Student: The target is a methyltransferase type 11 domain-containing protein from the Parcubacteria group: MEEKTVKEILKSTSDIYNKIAPDFYQTRQKPWPVLAWLKSYVIKASNVVDLGCGSGRLSELVEDSQNYLGLDNSNQLIKIAKNNYSNRKNLNFQVQDILAYQLPENNFDLALLIAVLHHLPTTELRLKILKNIHRSLKNNGRLIITVWNLWQKDYRRYLFNYKLKLIKYKLWSFNDAFIPWQKKEFRYVHSFSRKELKKLLEVVGFKVKEIFYEYQGQPTSRLKGKNLIAITEKINAD

The starting binder is a nanobody: EVQLVESGGGVVQPGGSLRLSCVASRITISDRSMAWYRQTPGNQRDWLATITYDGGAAYADSVKGRFTVSRDNAKNTVYLQMNSLRPEDTALYYCRDWRGSYWGQGTLVTVSS

Here is the predicted structure of the unmutated complex.
């Protein structure tokens, strides 16, 4: 992928989420059962960082005895998050560019990277954020990551939209797609396979404990799954 | 072949308690997340609880506060402690390897006076 195209994708993604932040908040529903499976993995962590936290919805999984730091590059989403959770002193939110912001070393028990990695257009950018997370985790620290599954019925057609990919964006990869939002905007999404995601995480130094497709809070097949989920642990040096 | 064998079902009065067990063979559960489901005739299996490989637990709203999932890795066994049972808890109860396709045969729980 050309460097010019990478810069255009990153800028477009940032601009889209800043423009739609108020609508994004209003169109959200809270199907708590969809998030319930995450709670079983989160409950044991004392210190949690949520990269790309949006309006802070995942902070609801955190108990008062735990600490939570949510980071997002959207001023509007962080403003919404602070307003929504102002009554909880253990939940902290900051505006940060998660591609540039250097996390504190050896600091977190759990990192959440939920629905973020697939928006990054190059392997170099994906490795950059993953290496930063790895360095910031304590020994035996955990990373939970989700990416969209484009092989689900509603989205697989966008993998075959060669006119948009080749002509407008000069993308030559089958695994790159542009997904509409409210019929006016297109979001870049990389389609990860299970093998690709696992390999990327292992190269950085994570052991993949669980990897599966998920729909409505339940594990399912690739063709039915909305998300691809990885539960990982930092490989300790000694 | 992998086997998951549920036991501990039976007939109990409303307000009673039961403890279900799920013993796994030809699969080691110590590094696996496990789950409990239940099914009534003509319906799909409903998720009840998940316990992670390291002991974290989550519950469906319908059973939260009444049911407790636990594991004993040395015995390769997962448990479901069911308290304050209600007639609507009458079902066939299954355990499952959370990520996999392995299901048990089920154990029947009947709650009636």
């Amino acid at each position: 992928m050309e460097e010019k195209t990478v810069k255009e994708i990153l800028k477009s993604t940032s601009d889209i989420y800043n423009k739609i932040a108020p609508d994004f908040y209003q169109t959200r529903q809270k199907p708590w059962p969809v998030l319930a499976w995450l709670k079983s993995y989160v409950i044991k962590a004392s210190n949690v960082v949520d990269l790309g936290c949006g309006s802070g919805r995942l902070s609801e999984l955190v108990e008062d005895s735990q600490n939570y730091l949510g980071l997002d590059n959207s001023n509007q989403l962080i403003k919404i998050a602070k307003n929504n959770y102002s009554n909880r002193k253990n939940l902290n939110f900051q505006v940060q560019d998660i591609l540039a912001y250097q996390l504190p070393e050896n600091n977190f028990d759990l990192a959440l990277l939920i629905a973020v990695l697939h928006h990054l257009p190059t392997t170099e950018l994906r490795l950059k954020i993953l290496k930063n997370i790895h360095r910031s985790l304590k020994n035996n620290g955990r990373l939970i990551i989700t990416v969209w599954n484009l092989w689900q019925k509603d989205y697989r057609r966008y993998l075959f939209n060669y006119k948009l990919k080749l002509i407008k964006y000069k993308l030559w990869s089958f695994n790159d797609a542009f997904i509409p939002w409210q019929k006016k905007e297109f979001r870049y999404v990389h389609s990860f396979s299970r093998k690709e995601l696992k390999k990327l995480l292992e190269v950085v130094g994570f052991k993949v404990k669980e990897i599966f497709y998920e729909y409505q809070g339940q594990p399912t097949s690739r063709l039915k799954g909305k998300n691809l989920i990885a539960i990982t642990e930092k490989i300790n040096a000694d | 072949e992998v086997q998951l064998v549920e036991s501990g079902g039976g007939v109990v009065q409303p307000g009673g308690s039961l403890r279900l067990s799920c013993v796994a063979s030809r699969i080691t559960i110590s590094d696996r997340s496990m789950a409990w489901y239940r099914q009534t005739p003509g319906n799909q299996r409903d998720w009840l609880a998940t316990i992670t490989y390291d002991g974290g637990a989550a519950y469906a709203d319908s059973v939260k506060g009444r049911f407790t999932v636990s594991r004993d890795n040395a015995k390769n066994t997962v448990y479901l402690q069911m308290n304050s049972l209600r007639p609507e808890d009458t079902a066939l109860y299954y355990c499952r390897d959370w990520r996999g396709s392995y299901w048990g045969q089920g154990t029947l729980v009947t709650v009636s006076s």

How does it sit on the target?

Tutor: None of these binders has been made or assayed, so every structure and outcome is a prediction. Numbering runs sequentially along each chain, not by an antibody scheme.

In the binder's CDR2 loop, T52 and A58 lie against the target helix around S40, while Y53 and D54 reach nearby charged residues. S33 in CDR1 hydrogen-bonds to target E210, and CDR3 covers target W37, F212 and P219. The framework joins in through Y37 and W47, which both meet target Q218.

Student: What happens with S33W and D54Y together? Binder S33 has that bond to target E210, and binder D54 makes a salt bridge with target R142 and a backbone hydrogen bond to target K44.

Tutor: This mutant scores below the start, which remains the working design. It has no reliable pose, so the contacts cannot say which substitution is responsible.

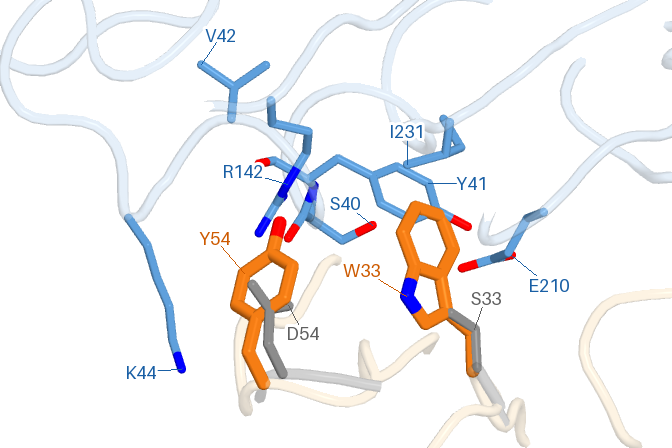
S33W and D54Y overlaid on the starting pose near target K44, R142 and E210, with old side chains gray, new ones orange and target residues blue. Each close-up shows one of several predicted models, with close polar atoms joined by dashes; some don't hold up in repeat predictions, and the text doesn't count them.

Student: And D54Y paired with W98F? Binder W98 rests against target W37 and P219.

Tutor: That pair scores above the start and becomes the working design. Y54 gives up the salt bridge, but lies against target Y41, K44 and R142 and hydrogen-bonds to the Y41 backbone. F98 keeps the old contacts and adds target F212, while binder D31 gains a salt bridge with target K209. Both rings may fit their surroundings better, though neither substitution can take the credit alone.

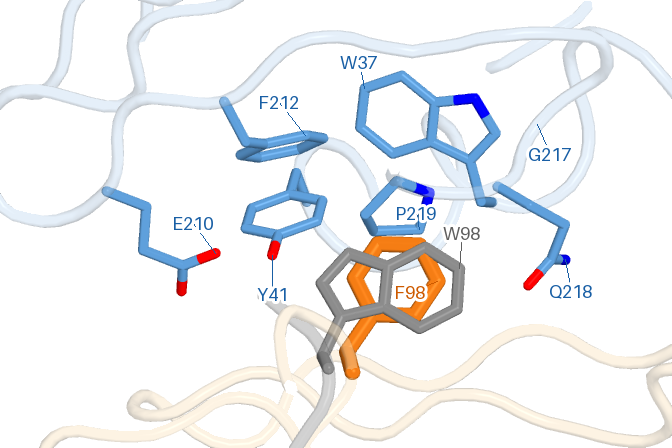
W98F beside target W37, F212 and P219.

Student: Binder Y53 lies along target K209, E210 and E233, hydrogen-bonding to E233. What does Y53D do?

Tutor: It scores far below the working design, with no dependable placement. Aspartate removes the ring and brings a negative charge near two target glutamates, and either could hurt.

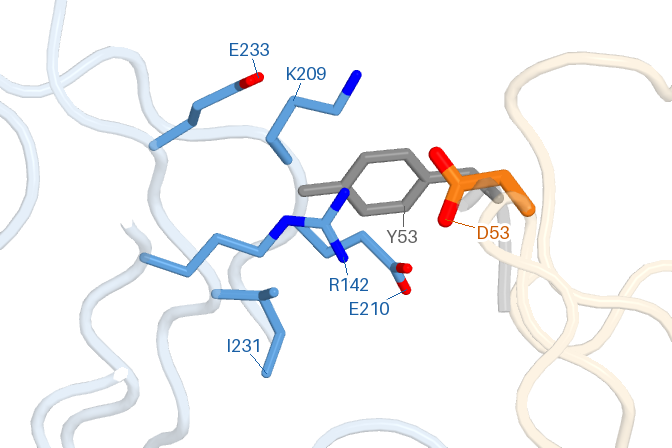
Y53D near target K209, E210 and E233.

Student: What about S33W alone? In the working design, that serine hydrogen-bonds to target Y41 and E210.

Tutor: The mutant scores far below, and its pose is uncertain. Tryptophan probably cannot fit where a small hydroxyl links two target residues.

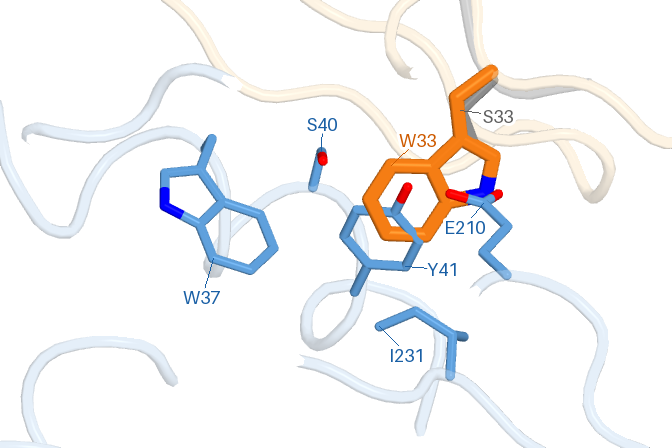
S33W overlaid on the working design's pose, near target Y41 and E210.

Student: Suppose Y54E replaces the binder tyrosine that lies against target Y41, K44 and R142.

Tutor: The score falls far below the working design's, and no clear pose emerges. An acid might seem suited to lysine and arginine, and the start has one here. But their long side chains also offer surface for a ring to lie on, which glutamate probably covers poorly.

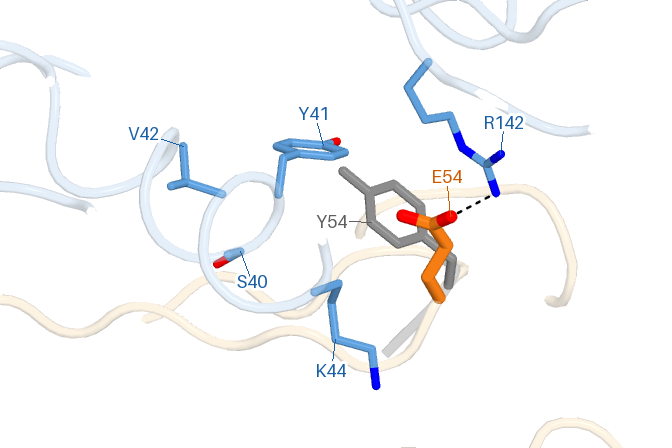
Y54E beside target Y41, K44 and R142.

Student: Binder A58 sits against target K39 and S40. How does A58Y fare?

Tutor: It scores far below the working design and cannot be placed with confidence. Alanine's methyl group already meets the helix, so a tyrosine likely pushes the two surfaces apart.

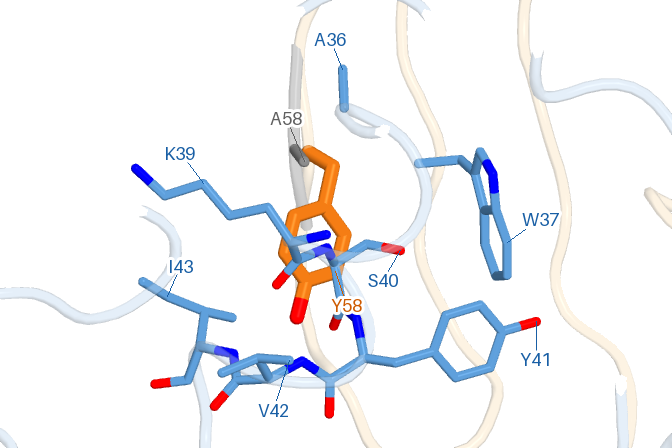
A58Y overlaid on the working design's pose, by target K39 and S40.

Student: What of Y53H, which swaps the ring lying against target K209, E210 and E233 for a different one?

Tutor: Histidine scores far below tyrosine, without a trustworthy pose. It is shorter and may miss the hydrogen bond to target E233. Taken with Y53D, this suggests that tyrosine's reach and surface matter, beyond simply avoiding a negative charge.

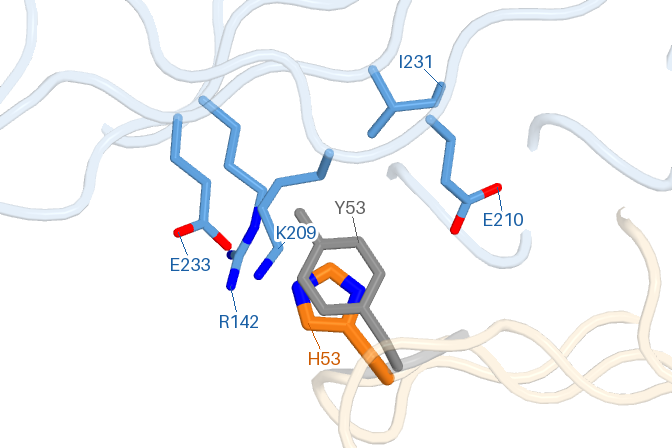
Y53H overlaid on the working design's pose, near target K209, E210 and E233.

Student: Binder G55 only grazes target K44. What does G55Y give?

Tutor: A score below the working design's, with no reliable pose. A large ring may crowd the target or disturb the loop that presents binder Y53 and Y54.

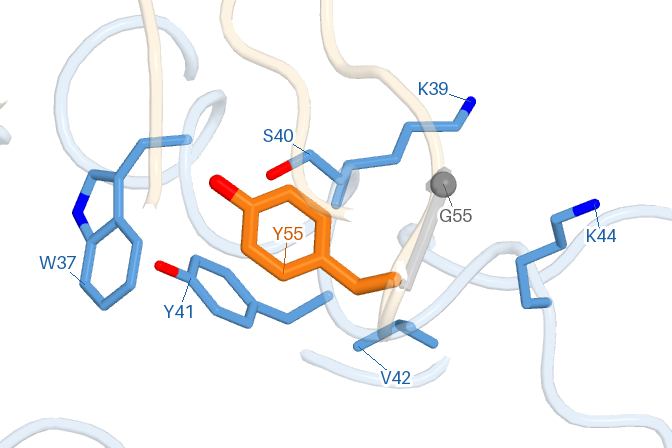
G55Y overlaid on the working design's pose, near target S40, Y41 and K44.

Student: And G55A, at that same light contact with target K44?

Tutor: It scores about level with the working design, which keeps its glycine. Alanine still only brushes K44, so there seems to be room for a methyl group but nothing gained by it.

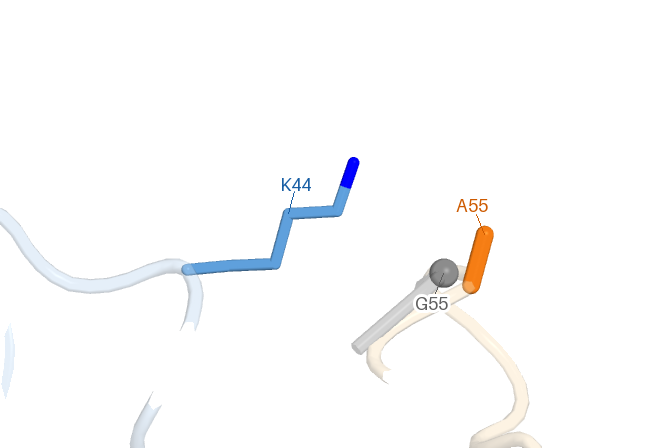
G55A beside target K44.

Student: How about T52S with G56Y? Binder T52 rests on target S40 and Y41, while binder G56 skims target S40, I43 and K44.

Tutor: Together they score far below the working design, leaving the pose uncertain. Serine loses a methyl group and tyrosine adds bulk near the helix. Either could be responsible.

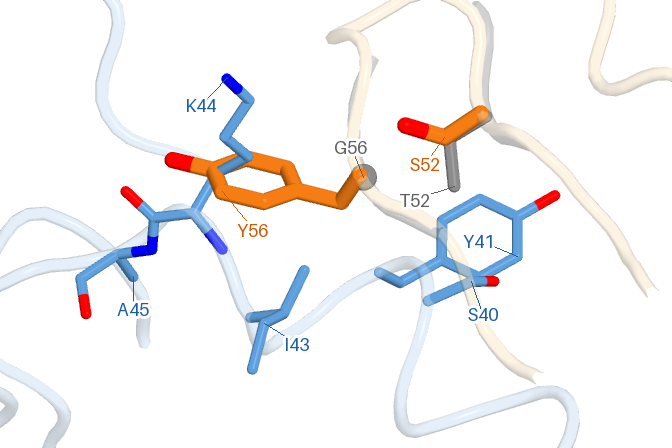
T52S and G56Y overlaid on the working design's pose, near target S40, Y41, I43 and K44.

Student: What if G56D alone changes that glycine beside target S40, I43 and K44?

Tutor: That scores far below too, with no convincing pose despite the nearby lysine. The loop may need glycine's backbone freedom, or may lack room for a side chain.

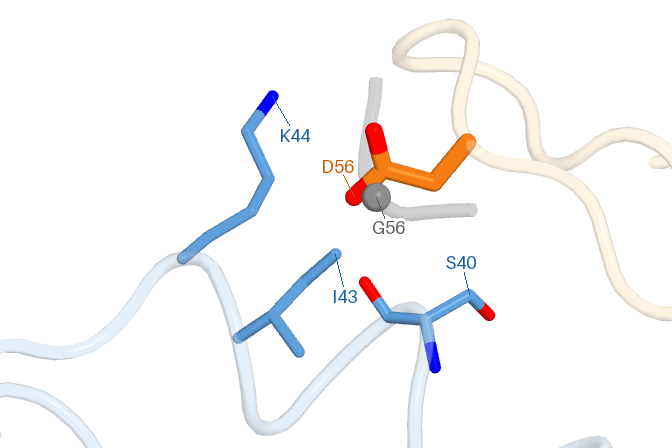
G56D beside target S40, I43 and K44.

Student: And Y54M? The binder's tyrosine lies against target Y41, K44 and R142, and bonds to the Y41 backbone.

Tutor: This mutant scores far below the working design, with no settled pose. Methionine is hydrophobic but has neither a flat ring nor a hydroxyl, so nonpolar bulk alone seems insufficient. Like Y54E, it suggests that a flexible chain cannot stand in for tyrosine here.

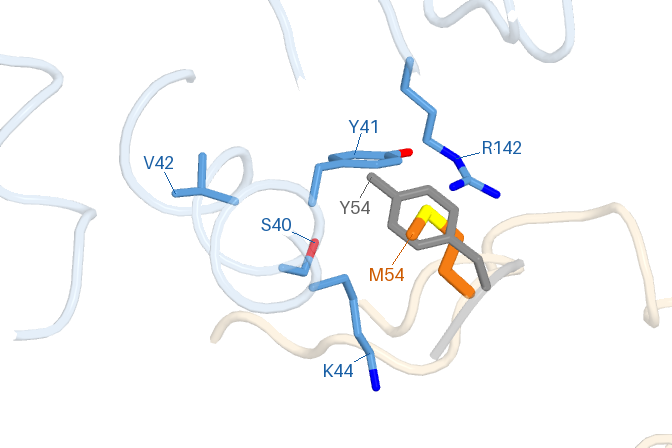
Y54M beside target Y41, K44 and R142.

Student: What about Y54R with R99I? Binder Y54 meets target Y41, K44 and R142, and binder R99 lies against target E210 and F212.

Tutor: The pair scores far below the working design and has no dependable pose. Arginine at 54 would face two positive target residues, a plausible penalty, but the effect of R99I cannot be separated out.

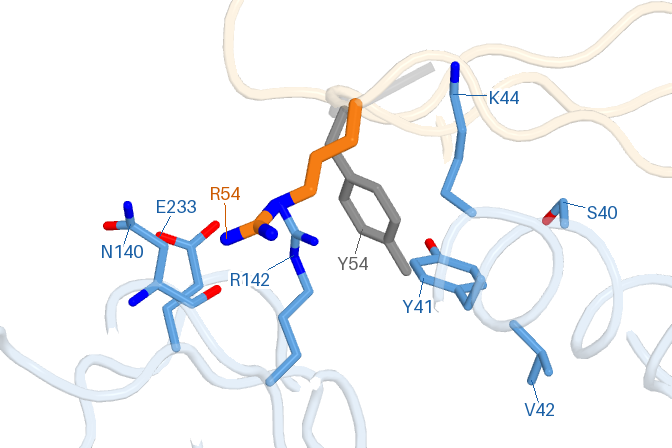
Y54R overlaid on the working design's pose, near target Y41, K44 and R142.

Student: And Y53H with A57S? Binder Y53 bonds to target E233, while A57 lightly touches target S40 and I43.

Tutor: This mutant scores far below the working design, again without a clear placement. Y53H does that alone, so we learn little about A57S except that it brings no rescue.

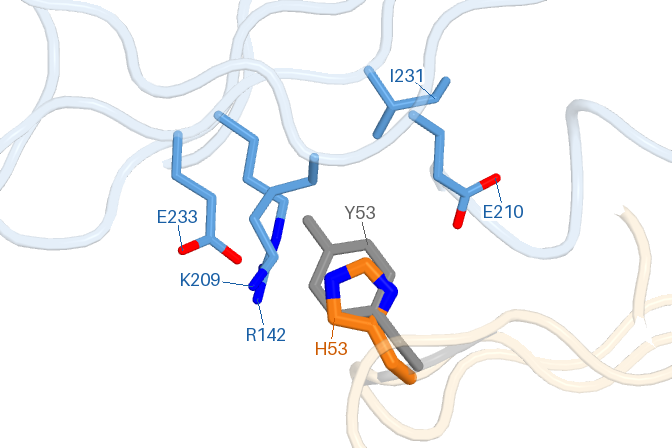
Y53H overlaid on the working design's pose, by target K209, E210 and E233.

Student: What does R99V do, where the binder's arginine lies against target E210 and F212?

Tutor: It scores far above the working design and takes its place. Valine touches the same two residues, so the contacts do not explain the gain. The arginine has no predicted salt bridge with E210 to lose, and a compact nonpolar side chain may settle against F212 at less cost in flexibility.

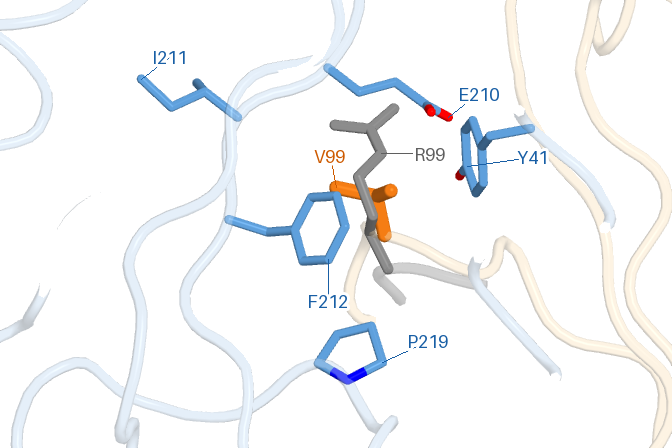
R99V beside target E210 and F212.

Student: From there, how do D31W and V99Y fare? Binder D31 forms the salt bridge with target K209, and V99 meets target E210 and F212.

Tutor: They score far below the new working design, with no reliable pose. Losing the charge pair could hurt, as could crowding at 99, and this mutant cannot distinguish them.

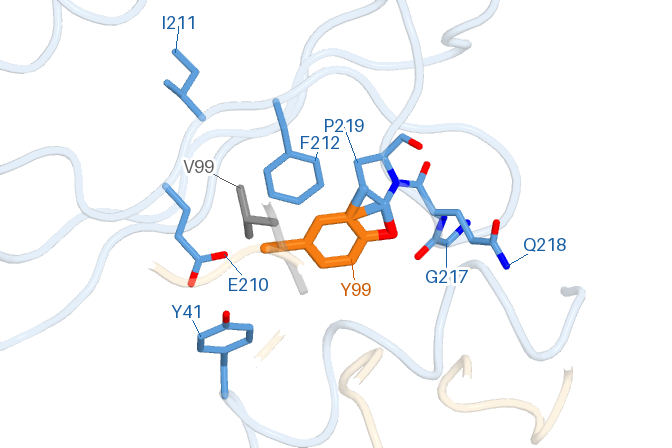
V99Y near target E210, F212 and P219.

Student: And S33W with V99 in place? The serine bonds to target Y41 and E210, now with a backbone hydrogen bond to E210 as well.

Tutor: Once more it scores far below the working design, and the pose is unresolved. Tryptophan probably disrupts the same tight polar contact, whether arginine or valine occupies binder position 99.

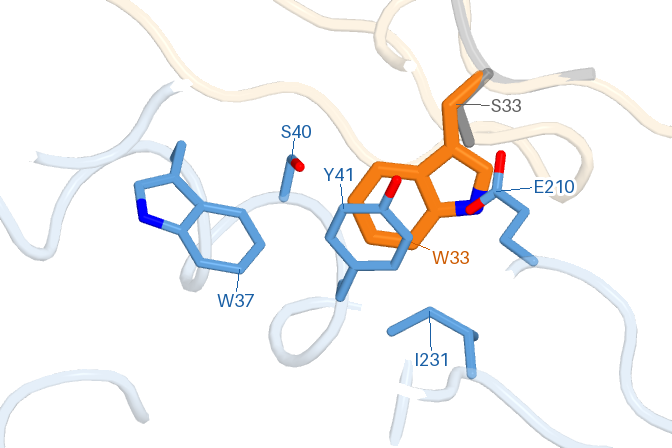
S33W overlaid on the working design's pose, near target W37, Y41 and E210.

Student: Which design comes out best overall?

Tutor: The one carrying D54Y, W98F and R99V: EVQLVESGGGVVQPGGSLRLSCVASRITISDRSMAWYRQTPGNQRDWLATITYYGGAAYADSVKGRFTVSRDNAKNTVYLQMNSLRPEDTALYYCRDFVGSYWGQGTLVTVSS

It scores far above the start, and its predicted interface is moderately confident.

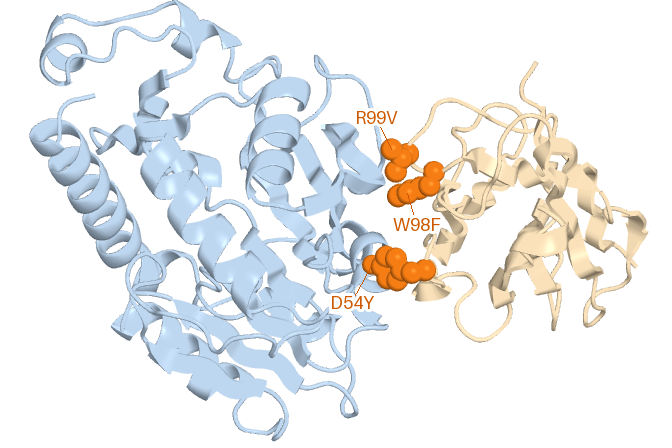
The whole final complex, with the target pale blue, the binder pale orange and side chains that differ from the start as orange spheres.

Student: What does this target want from a binder?

Tutor: The predictions favor two tyrosines in CDR2: Y53 reaching target E233, and Y54 lying against target Y41, K44 and R142. In CDR1 they favor a small hydroxyl at 33, bonding to target Y41 and E210, and they retain D31 opposite target K209.

In CDR3, compact nonpolar valine at 99, against target E210 and F212, is the clearest single gain. F98 supplies a ring against target W37 and P219, though its own benefit is not isolated. Framework Y37 and W47 meet target Q218 but are never varied. Also untried is any change to binder K64, which ends up near the like charge of target K39.

The predictions disfavor large rings at binder positions 33, 55 and 58, aspartate in place of G56, and the replacements tried for either CDR2 tyrosine. Around those two rings, they favor keeping the small residues small, probably so that the loop can lie close to the target helix.